# Substitutions in a nanobody designed against an Asgard SRP19

The target was the signal recognition particle 19 kDa protein (SRP19) from the Asgard group.

Target sequence: MRPKKDAVIVWPAYLDSKLSRSEGRRIPSNLAAPDINIGILKEAAEAAGFDFEVDPEKRYPRSWYHRPGYLILQNPEGHKKKRLLLMLAKSLRRVVALREAKRKQAEKKRGKRRRRRR

Starting nanobody: QWQLVESGGGLVQAGGSLRLSCTASGFTFSSTDMGWYRQTAGNEREWVAFIDSDGFTIYADSVKGRFTISRDNAKNTVYLQMNSLKPEDTAVYYCAALRIIGGKLKEYWGQGTPVTVSS

In silico complex, binder last:
């Protein structure tokens, strides 16, 4: 049985390198990753082994950020919020990099052959 | 029993300043994210500013550079310093607390404090 009072709310904008701090980023941009949505954030939390819950459509406060959804991360070890965000950001950078590599491989396999004259 | 009580609203000339306060009781304030909203007649509430439990802040574009949200956890109080006020800032201002209850996000609202900015 674990107390729930240490759970934290994580919005996609907290970890988005394309946003300024005034736009909602909470960590240094070089530790963040670009174009974070709730799907990518969920994948990063899974990969890092967090227990979490997702609300994919809720905006808090209404239309506060560009992208809907948030995570509620369980924090049974009592880490400070910034430390949790940095742990999640490390996983996030890996997830984004893997998605980018997969995309590039798919483009290559679709046949980037030279075009001939008609 | 939880409670959020706003104060500090009133009538002010354009270009003037006001400081709103919101005092909380009945929940752990120091771990709670807080925000300010405003509402004009016939419209939905509009988000104004947010401050998380660690003091991270973010603002709506319409108030950036003019408004400052802050918190004093020892007094269980969140503030909104409003400078360079415009007639467009006229609204009822609401304090909000965002809490995680039973694995869900719940919003707690104050009663509101009216602000009128005359031209």
């Amino acid at each position: 049985m674990r107390p729930k009072k240490d759970a934290v709310i994580v919005w996609p904008a907290y970890l988005d390198s394309k946003l300024s701090r005034s736009e909602g980023r909470r960590i240094p941009s070089n530790l963040a990753a670009p174009d974070i949505n709730i799907g990518i954030l969920k994948e990063a939390a899974e990969a890092a082994g967090f227990d979490f819950e997702v609300d994919p459509e809720k905006r808090y406060p209404r239309s506060w950020y560009h992208r809907p959804g948030y995570l509620i991360l369980q924090n049974p070890e009592g880490h400070k919020k910034k430390r949790l965000l940095l742990m999640l950001a490390k996983s996030l950078r890996r997830v984004v990099a893997l998605r980018e590599a997969k995309r590039k491989q798919a483009e290559k396999k679709r046949g980037k052959r030279r075009r001939r004259r008609r | 029993q939880w409670q959020l009580v706003e104060s500090g609203g009133g009538l002010v000339q354009a270009g003037g300043s006001l400081r709103l306060s919101c005092t909380a009781s009945g929940f752990t304030f120091s771990s709670t994210d807080m925000g300010w909203y405003r509402q004009t007649a016939g419209n939905e509430r509009e988000w104004v500013a947010f401050i998380d439990s660690d003091g991270f802040t973010i603002y709506a574009d319409s108030v950036k550079g003019r408004f400052t949200i802050s918190r004093d956890n020892a007094k269980n109080t969140v503030y909104l310093q409003m400078n360079s006020l415009k007639p467009e800032d006229t609204a009822v201002y609401y304090c909000a607390a965002l809490r995680i209850i039973g694995g869900k996000l719940k919003e707690y609202w104050g009663q509101g404090t009216p602000v009128t900015v005359s031209s």

The site combined a largely hydrophobic strand surface (target Ala7, Ile9, Tyr70 and Ile72), an aromatic-rich loop (target Tyr60, Pro61 and Trp64) and a basic patch (target Arg26 and Lys81). The binder's CDR3 lay across the strands, its framework met the loop, and CDR1 and CDR2 faced the positive charges.

All structures and binding changes described here were computed, not measured. Numbering is sequential along each chain and follows no antibody scheme. Each step was compared with the baseline, the best design up to that point.

## Step 1: F50Y

Edited by F50Y, the binder was predicted to hold the target about as strongly as before. In CDR2, Phe50 had rested on target Trp64. The tyrosine met target Tyr60 instead, while binder Leu105 and Glu107 lost their contacts with that ring. The exchange apparently brought no net gain and was not kept.

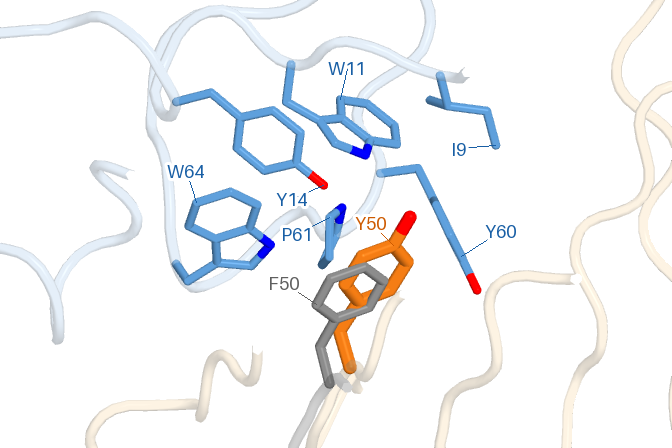
F50Y near target Tyr60 and Trp64, with the old side chain in gray, the new one in orange and target residues in blue. Here and below, any dashes link polar atoms that lie close in one sampled model; some don't hold up in repeat predictions, and the text doesn't count them.

## Step 2: I58G/L105V

The paired substitution I58G/L105V left predicted binding much as it was. In CDR2, glycine gave up Ile58's packing against target Trp64. In CDR3, Val105 exchanged leucine's contacts with target Trp11 and Tyr60 for one with Ile72 and made a backbone hydrogen bond to target Tyr70. Binder Lys64 also gained a hydrogen bond to target Ser22. Gains and losses may have cancelled, and the baseline stood.

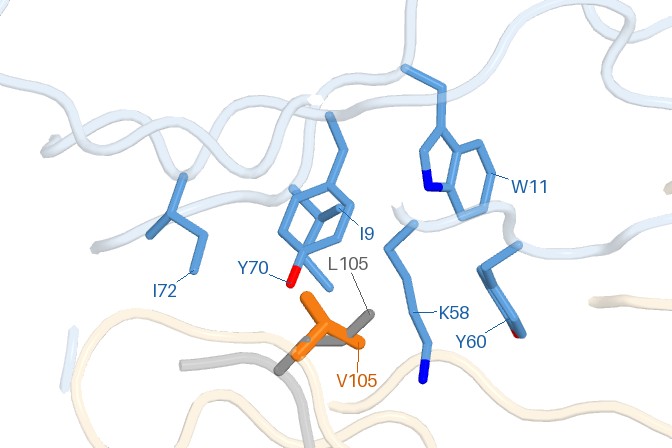
L105V among target Ile9, Trp11, Tyr60, Tyr70 and Ile72.

## Step 3: D52S/I58L

Predicted binding deteriorated after D52S/I58L, and the pair was dropped. Binder Asp52 had formed salt bridges with target Arg26 and Lys81, which a neutral serine could not replace, while leucine reshaped the side chain facing target Trp64. The variant could not be placed reliably, and either substitution could have been responsible.

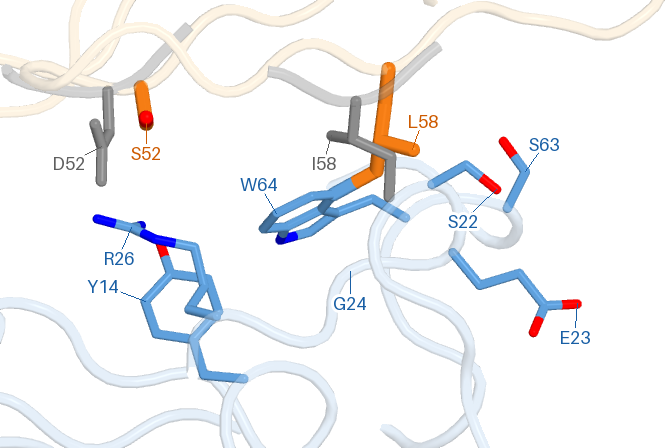
D52S/I58L with target Tyr14, Arg26 and Trp64.

## Step 4: D54G/K104Y

With D54G/K104Y, modelled binding weakened. Glycine removed the CDR2 carboxylate that had paired with target Arg26, whereas Lys104 in CDR3 had only grazed target Ile72. The lost charge was a plausible cause, but no dependable complex emerged and the two effects were not separated. Neither substitution was kept.

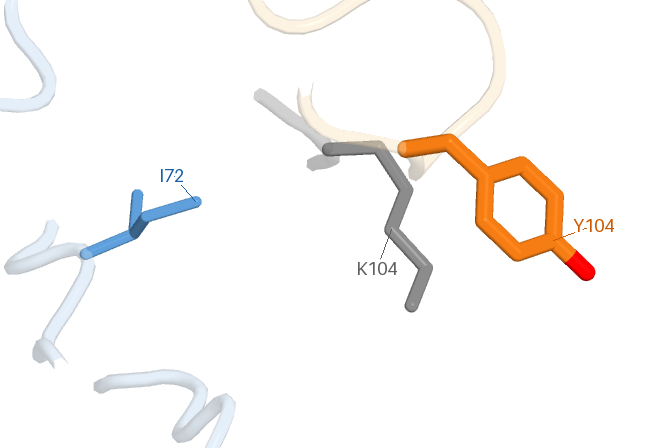
K104Y beside target Ile72, with the variant laid onto the baseline's pose.

## Step 5: L105V

Given L105V alone, the binder was expected to bind more strongly, and this became the baseline. The shorter side chain left target Trp11 and Tyr60 but stayed against Ile9 and Tyr70, adding a backbone hydrogen bond to the latter. Binder Phe56 also gained contact with target Tyr14. Valine's preference for an extended backbone may have suited the neighboring strands. In hindsight, I58G had probably offset this benefit in step 2.

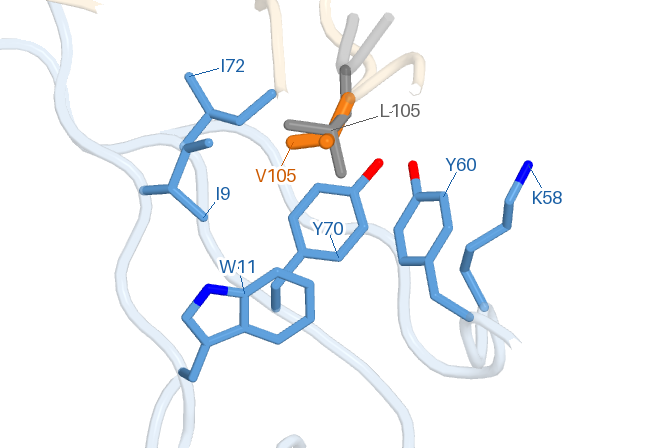
L105V with target Ile9, Trp11, Tyr60 and Tyr70.

## Step 6: F56G/I58G

The CDR2 substitutions F56G/I58G greatly weakened predicted binding and were discarded. Binder Phe56 had covered target Tyr14 and Gly24 through Arg26, and binder Ile58 had touched target Ser22, Glu23 and Trp64. Without these side chains, the binder had no reliable placement. The variant differed from that of step 2 only by F56G, which suggested that losing the ring mattered.

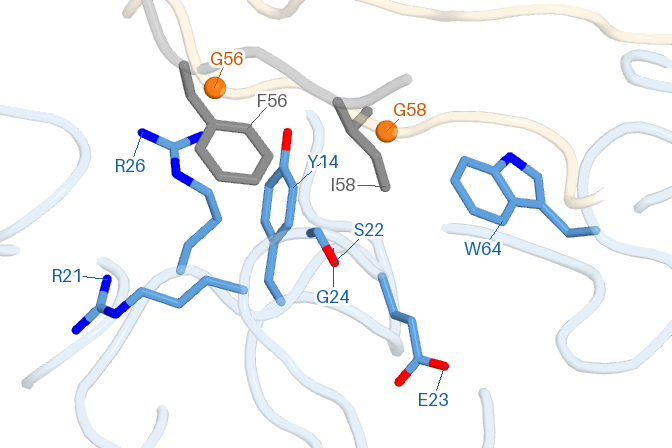
F56G/I58G with target Tyr14, Ser22, Gly24, Arg26 and Trp64.

## Step 7: G103N

Computed binding remained comparable after G103N. In CDR3, Gly103 had scarcely reached target Glu53 and Ile72. Asparagine settled against that glutamate, but binder Ile58 lost contact with target Ser22 and Glu23, perhaps balancing the gain. The baseline kept its glycine.

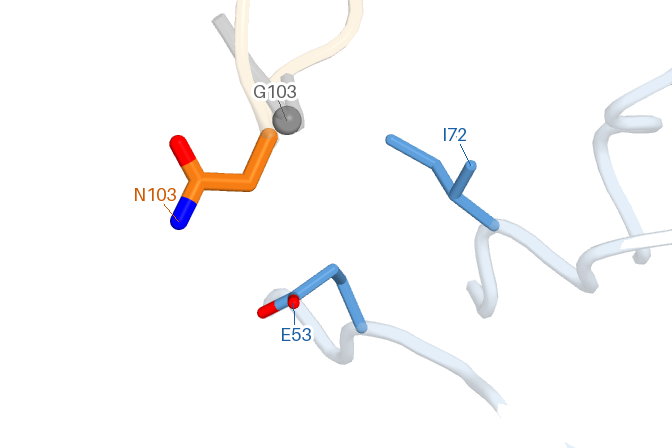
G103N beside target Glu53 and Ile72.

## Step 8: F56R

With F56R, predicted binding fell sharply, and the binder's position became uncertain. Its phenyl ring had lain against target Tyr14, Gly24, Arg25 and Arg26. Arginine probably both sacrificed that flat packing surface and brought positive charge to an already basic patch. Phe56 was retained.

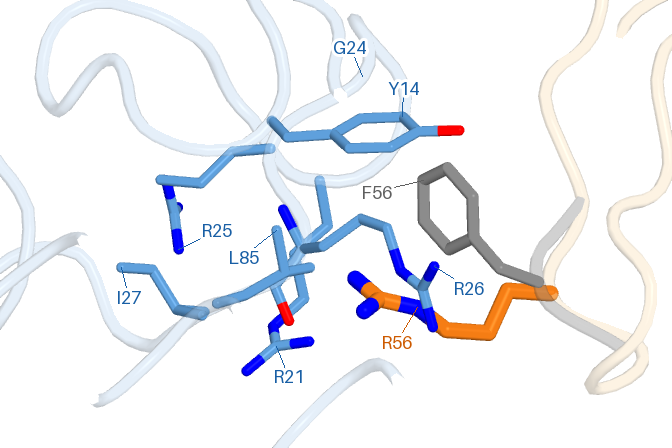
F56R laid onto the baseline's pose, near target Tyr14, Arg21, Arg25 and Arg26.

## Step 9: F50Y

When F50Y was applied to the Val105 baseline, the binder was expected to bind about as strongly. Tyr50 again traded target Trp64 for Tyr60, this time adding a hydrogen bond to target Tyr14, and binder Glu107 lost its contact with target Tyr60. The new bond may only have repaid the cost of stripping water from the hydroxyl. The substitution was set aside.

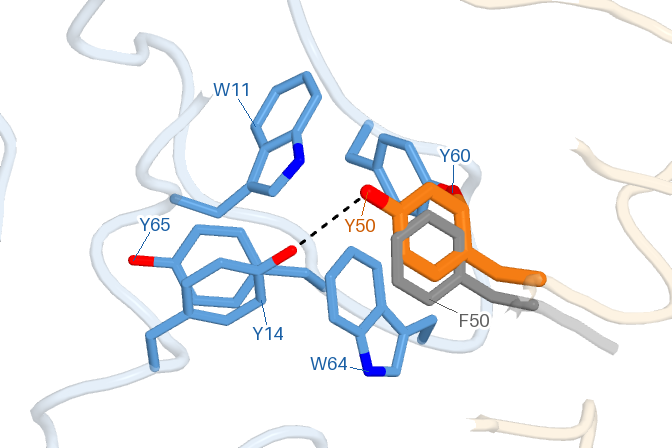
F50Y among target Trp11, Tyr14, Tyr60 and Trp64.

## Step 10: D33I

The CDR1 substitution D33I severely weakened modelled binding and was rejected. Binder Asp33 had formed a salt bridge with target Lys81. A branched hydrocarbon presumably fitted this polar spot poorly, although no trustworthy structure was available to show how.

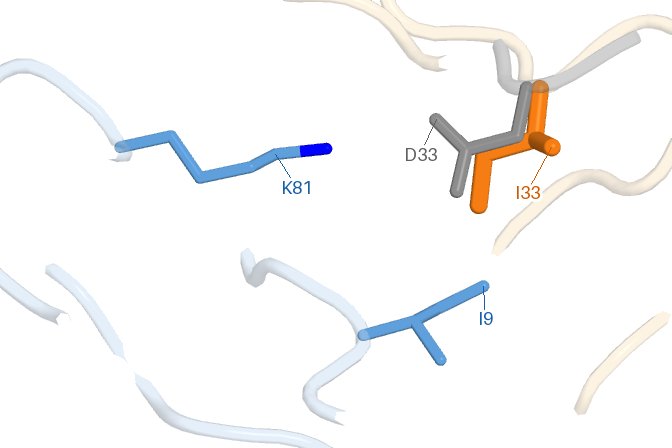
D33I superimposed on the baseline's pose, with target Ile9 and Lys81.

## Step 11: S53D/L98K

Predicted binding improved after S53D/L98K, and both entered the baseline. In CDR2, Ser53 had only brushed target Lys81, whereas aspartate formed salt bridges with both Lys81 and Lys5. Binder Asp54 now paired with target Lys5 too. In CDR3, Leu98 had made marginal contact with target Ile9, while lysine lay along target Trp11 and Tyr70 and paired with Glu57.

Better charge matching apparently outweighed several costs, though the credit could not be divided here. Binder Asp33 lost its salt bridge, Val105 its backbone hydrogen bond and Ile58 its contact with target Ser22, and binder Glu107 came near the like-charged target Glu57.

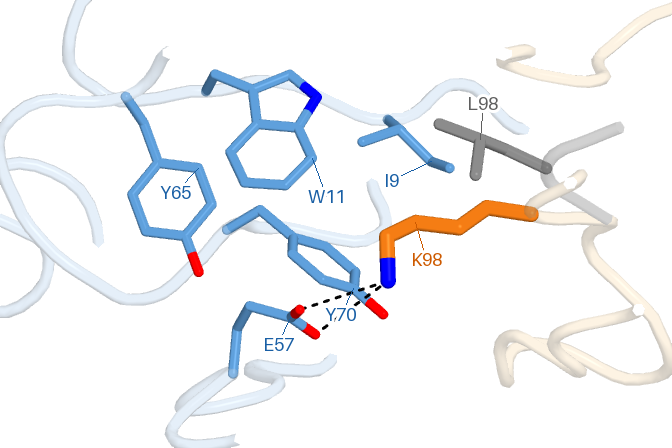
L98K with target Trp11, Glu57 and Tyr70.

## Step 12: I100M

With I100M, computed binding dropped steeply, leaving no convincing arrangement of the complex. Ile100 in CDR3 had nestled against target Ala7, Val8, Ile9 and Ile72. Methionine is also hydrophobic but is longer, unbranched and more flexible, so shape seemed to matter on this surface. Isoleucine stayed.

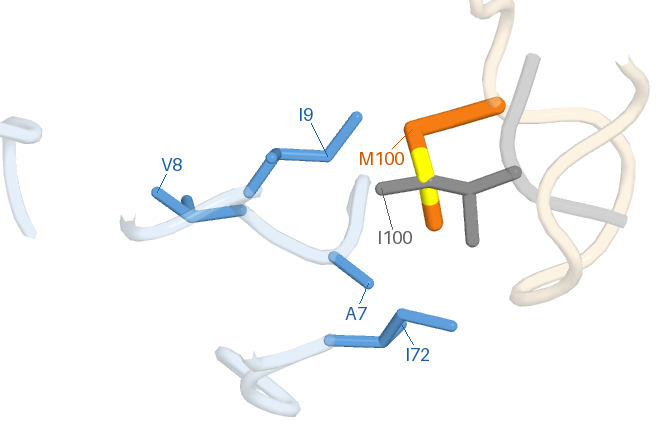
I100M with target Ala7, Val8, Ile9 and Ile72.

## Step 13: G103N

Edited by G103N on the Asp53/Lys98 background, the binder was predicted to bind more strongly, and the substitution was carried forward. Asparagine again replaced glycine's glancing contacts with packing against target Glu53, while binder Ile100 lost target Ile72. The same new contact had brought no advantage in step 7, so the effect seemed to depend on the surrounding sequence in a way the contacts did not clearly explain.

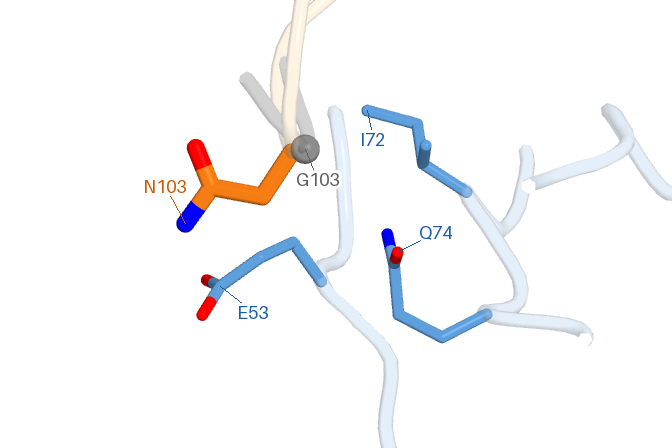
G103N near target Glu53, Ile72 and Gln74.

## Step 14: F56G/I58G

The double glycine substitution F56G/I58G again weakened predicted binding greatly and was not kept. Close packing across target Tyr14, Glu23, Gly24, Arg26 and Trp64 gave way to a few faint contacts. In the binder's framework, Tyr37 gained target Trp64, Trp47 gained target Tyr65 and Arg45 lost target Pro61. Binder Asp61 also approached the like-charged target Glu23. The rearrangement evidently could not replace the two hydrophobic side chains.

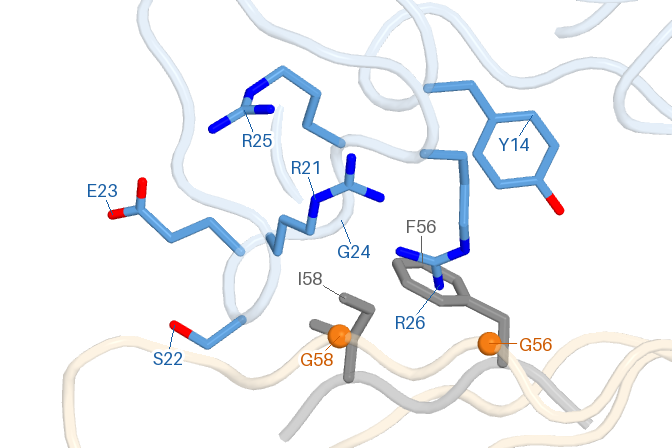
F56G/I58G with target Tyr14 and the stretch from Arg21 to Arg26.

## Step 15: D53S

Modelled binding deteriorated after the reversion D53S, so aspartate remained. Serine lost the salt bridges to target Lys5 and Lys81, and binder Asp54 also parted from target Lys5. This isolated one half of step 11 and supported a contribution from the negative charge at binder position 53.

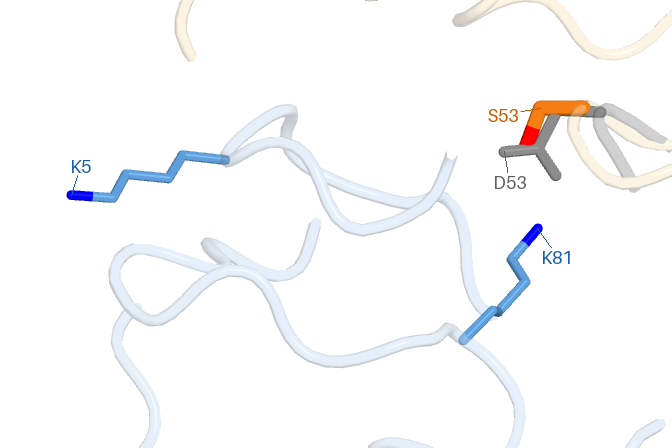
D53S beside target Lys5 and Lys81.

## Step 16: D52A

With D52A, predicted binding became far weaker, and the baseline stood. Binder Asp52 had hydrogen-bonded to target Tyr14 and bridged to Arg26 and Lys81, but alanine hardly reached the first two. Binder Asp53 and Asp54 lost their bridges to target Lys5 as well. Asp52 thus appeared to anchor the whole acidic cluster, consistent with step 3.

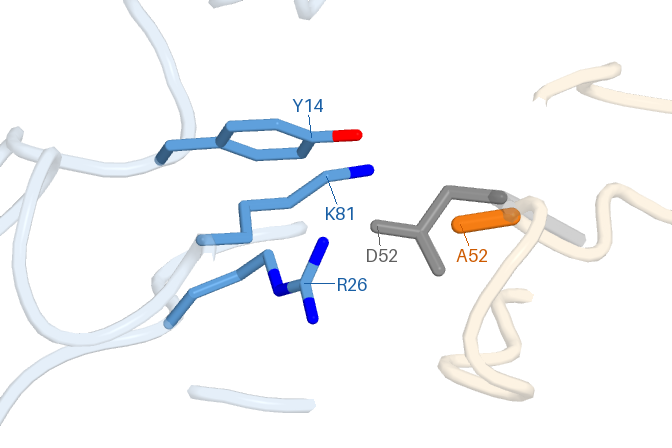
D52A with target Tyr14, Arg26 and Lys81.

## Step 17: K98L/G102N

Carrying K98L/G102N, the binder was expected to bind much less strongly, and the pair was discarded. Leu98 still touched target Trp11 but lost Tyr70 and the salt bridge to Glu57. Binder Gly102 had skimmed target Gln74, while asparagine found no stable partner.

Elsewhere, the bridges to target Lys5 and binder Arg45's contact with target Pro61 disappeared, although binder Ile100 regained target Ile72 and binder Val105 its hydrogen bond. Losing the lysine was a likely cause, but replacing a flexible loop glycine could also have contributed.

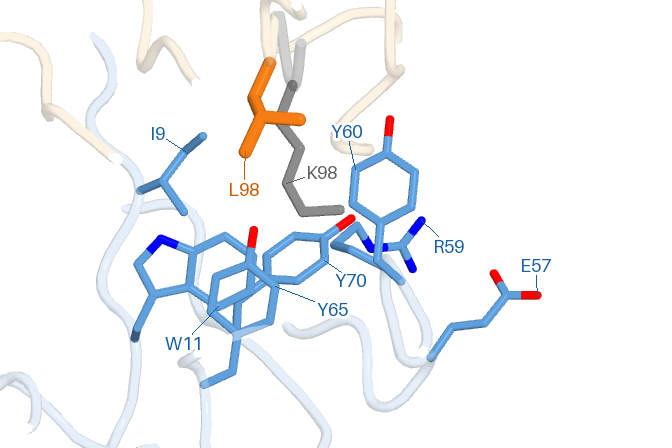
K98L among target Trp11, Glu57, Arg59 and Tyr70.

## Step 18: I100V/E107Y

The CDR3 substitutions I100V/E107Y sharply weakened computed binding, and neither was adopted. Valine kept target Ala7 and Ile9 but no longer reached Val8. Binder Glu107, by now paired with target Arg59, gave way to a tyrosine resting on target Tyr60. Binder Ser31 gained a hydrogen bond to target Asp6, while both bridges to target Lys5 were lost. Reduced packing, lost charge pairs or both could have been responsible.

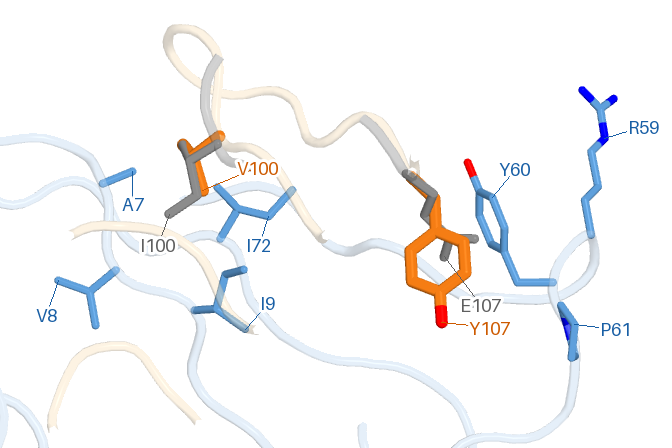
I100V/E107Y with target Ala7, Val8, Ile9, Arg59 and Tyr60.

## Step 19: I100T

Predicted binding declined after I100T, and isoleucine was retained. Threonine lost target Val8 but still touched Ala7 and Ile9, and it hydrogen-bonded to the backbone of target Ala7. Binder Gly102 and Arg45 gained backbone hydrogen bonds too. These additions apparently did not make up for the smaller nonpolar surface, the loss of binder Trp47's contact with target Ser63 and the broken bridges to target Lys5.

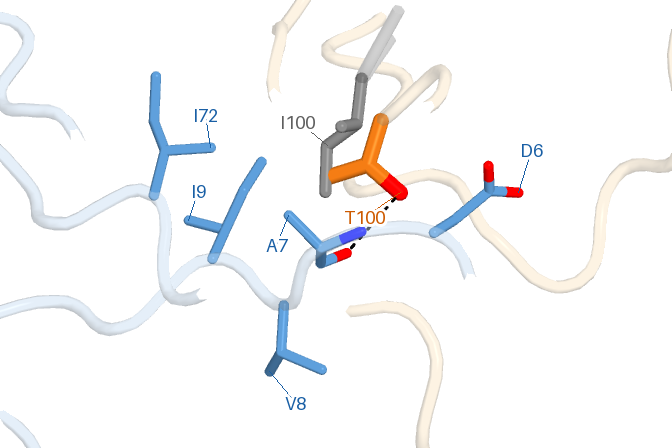
I100T near target Asp6, Ala7, Val8 and Ile9.

## The resulting design: S53D/L98K/G103N/L105V

The best design was the one reached in step 13. It was predicted to bind far better than the starting nanobody, and its interface was modelled with confidence.

Final sequence: QWQLVESGGGLVQAGGSLRLSCTASGFTFSSTDMGWYRQTAGNEREWVAFIDDDGFTIYADSVKGRFTISRDNAKNTVYLQMNSLKPEDTAVYYCAAKRIIGNKVKEYWGQGTPVTVSS

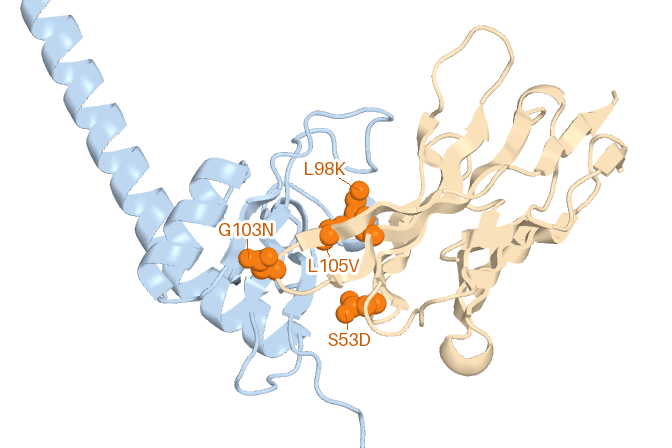
The whole complex, with the target in pale blue, the binder in pale orange and the S53D/L98K/G103N/L105V side chains as orange spheres.

## What the target wanted from a binder

The predictions favored an acidic CDR2, with binder Asp52, Asp53 and Asp54 facing target Lys5, Arg26 and Lys81. Beside this cluster they favored an aromatic ring at binder position 56 and an aliphatic side chain at 58. Binder Asp33, which ended up hydrogen-bonded to target Trp11, was much preferred to isoleucine. Binder position 50 accepted either phenylalanine or tyrosine, while framework Tyr37, Arg45, Trp47 and Trp109, never varied, lay against the target loop from Pro61 to Trp64.

In CDR3, the preferred side chains for the target's strands were β-branched and nonpolar: isoleucine at 100 and valine at 105. Binder Asn103 helped only once Asp53 and Lys98 were present. Binder Lys98 and Glu107 complemented target Glu57 and Arg59, though neither was changed alone.

The predictions argued against neutralizing the CDR2 aspartates, placing arginine at binder position 56, or stripping positions 56 and 58 to glycine. They also disfavored replacing binder Ile100, even with another hydrophobic residue or one that added hydrogen bonds.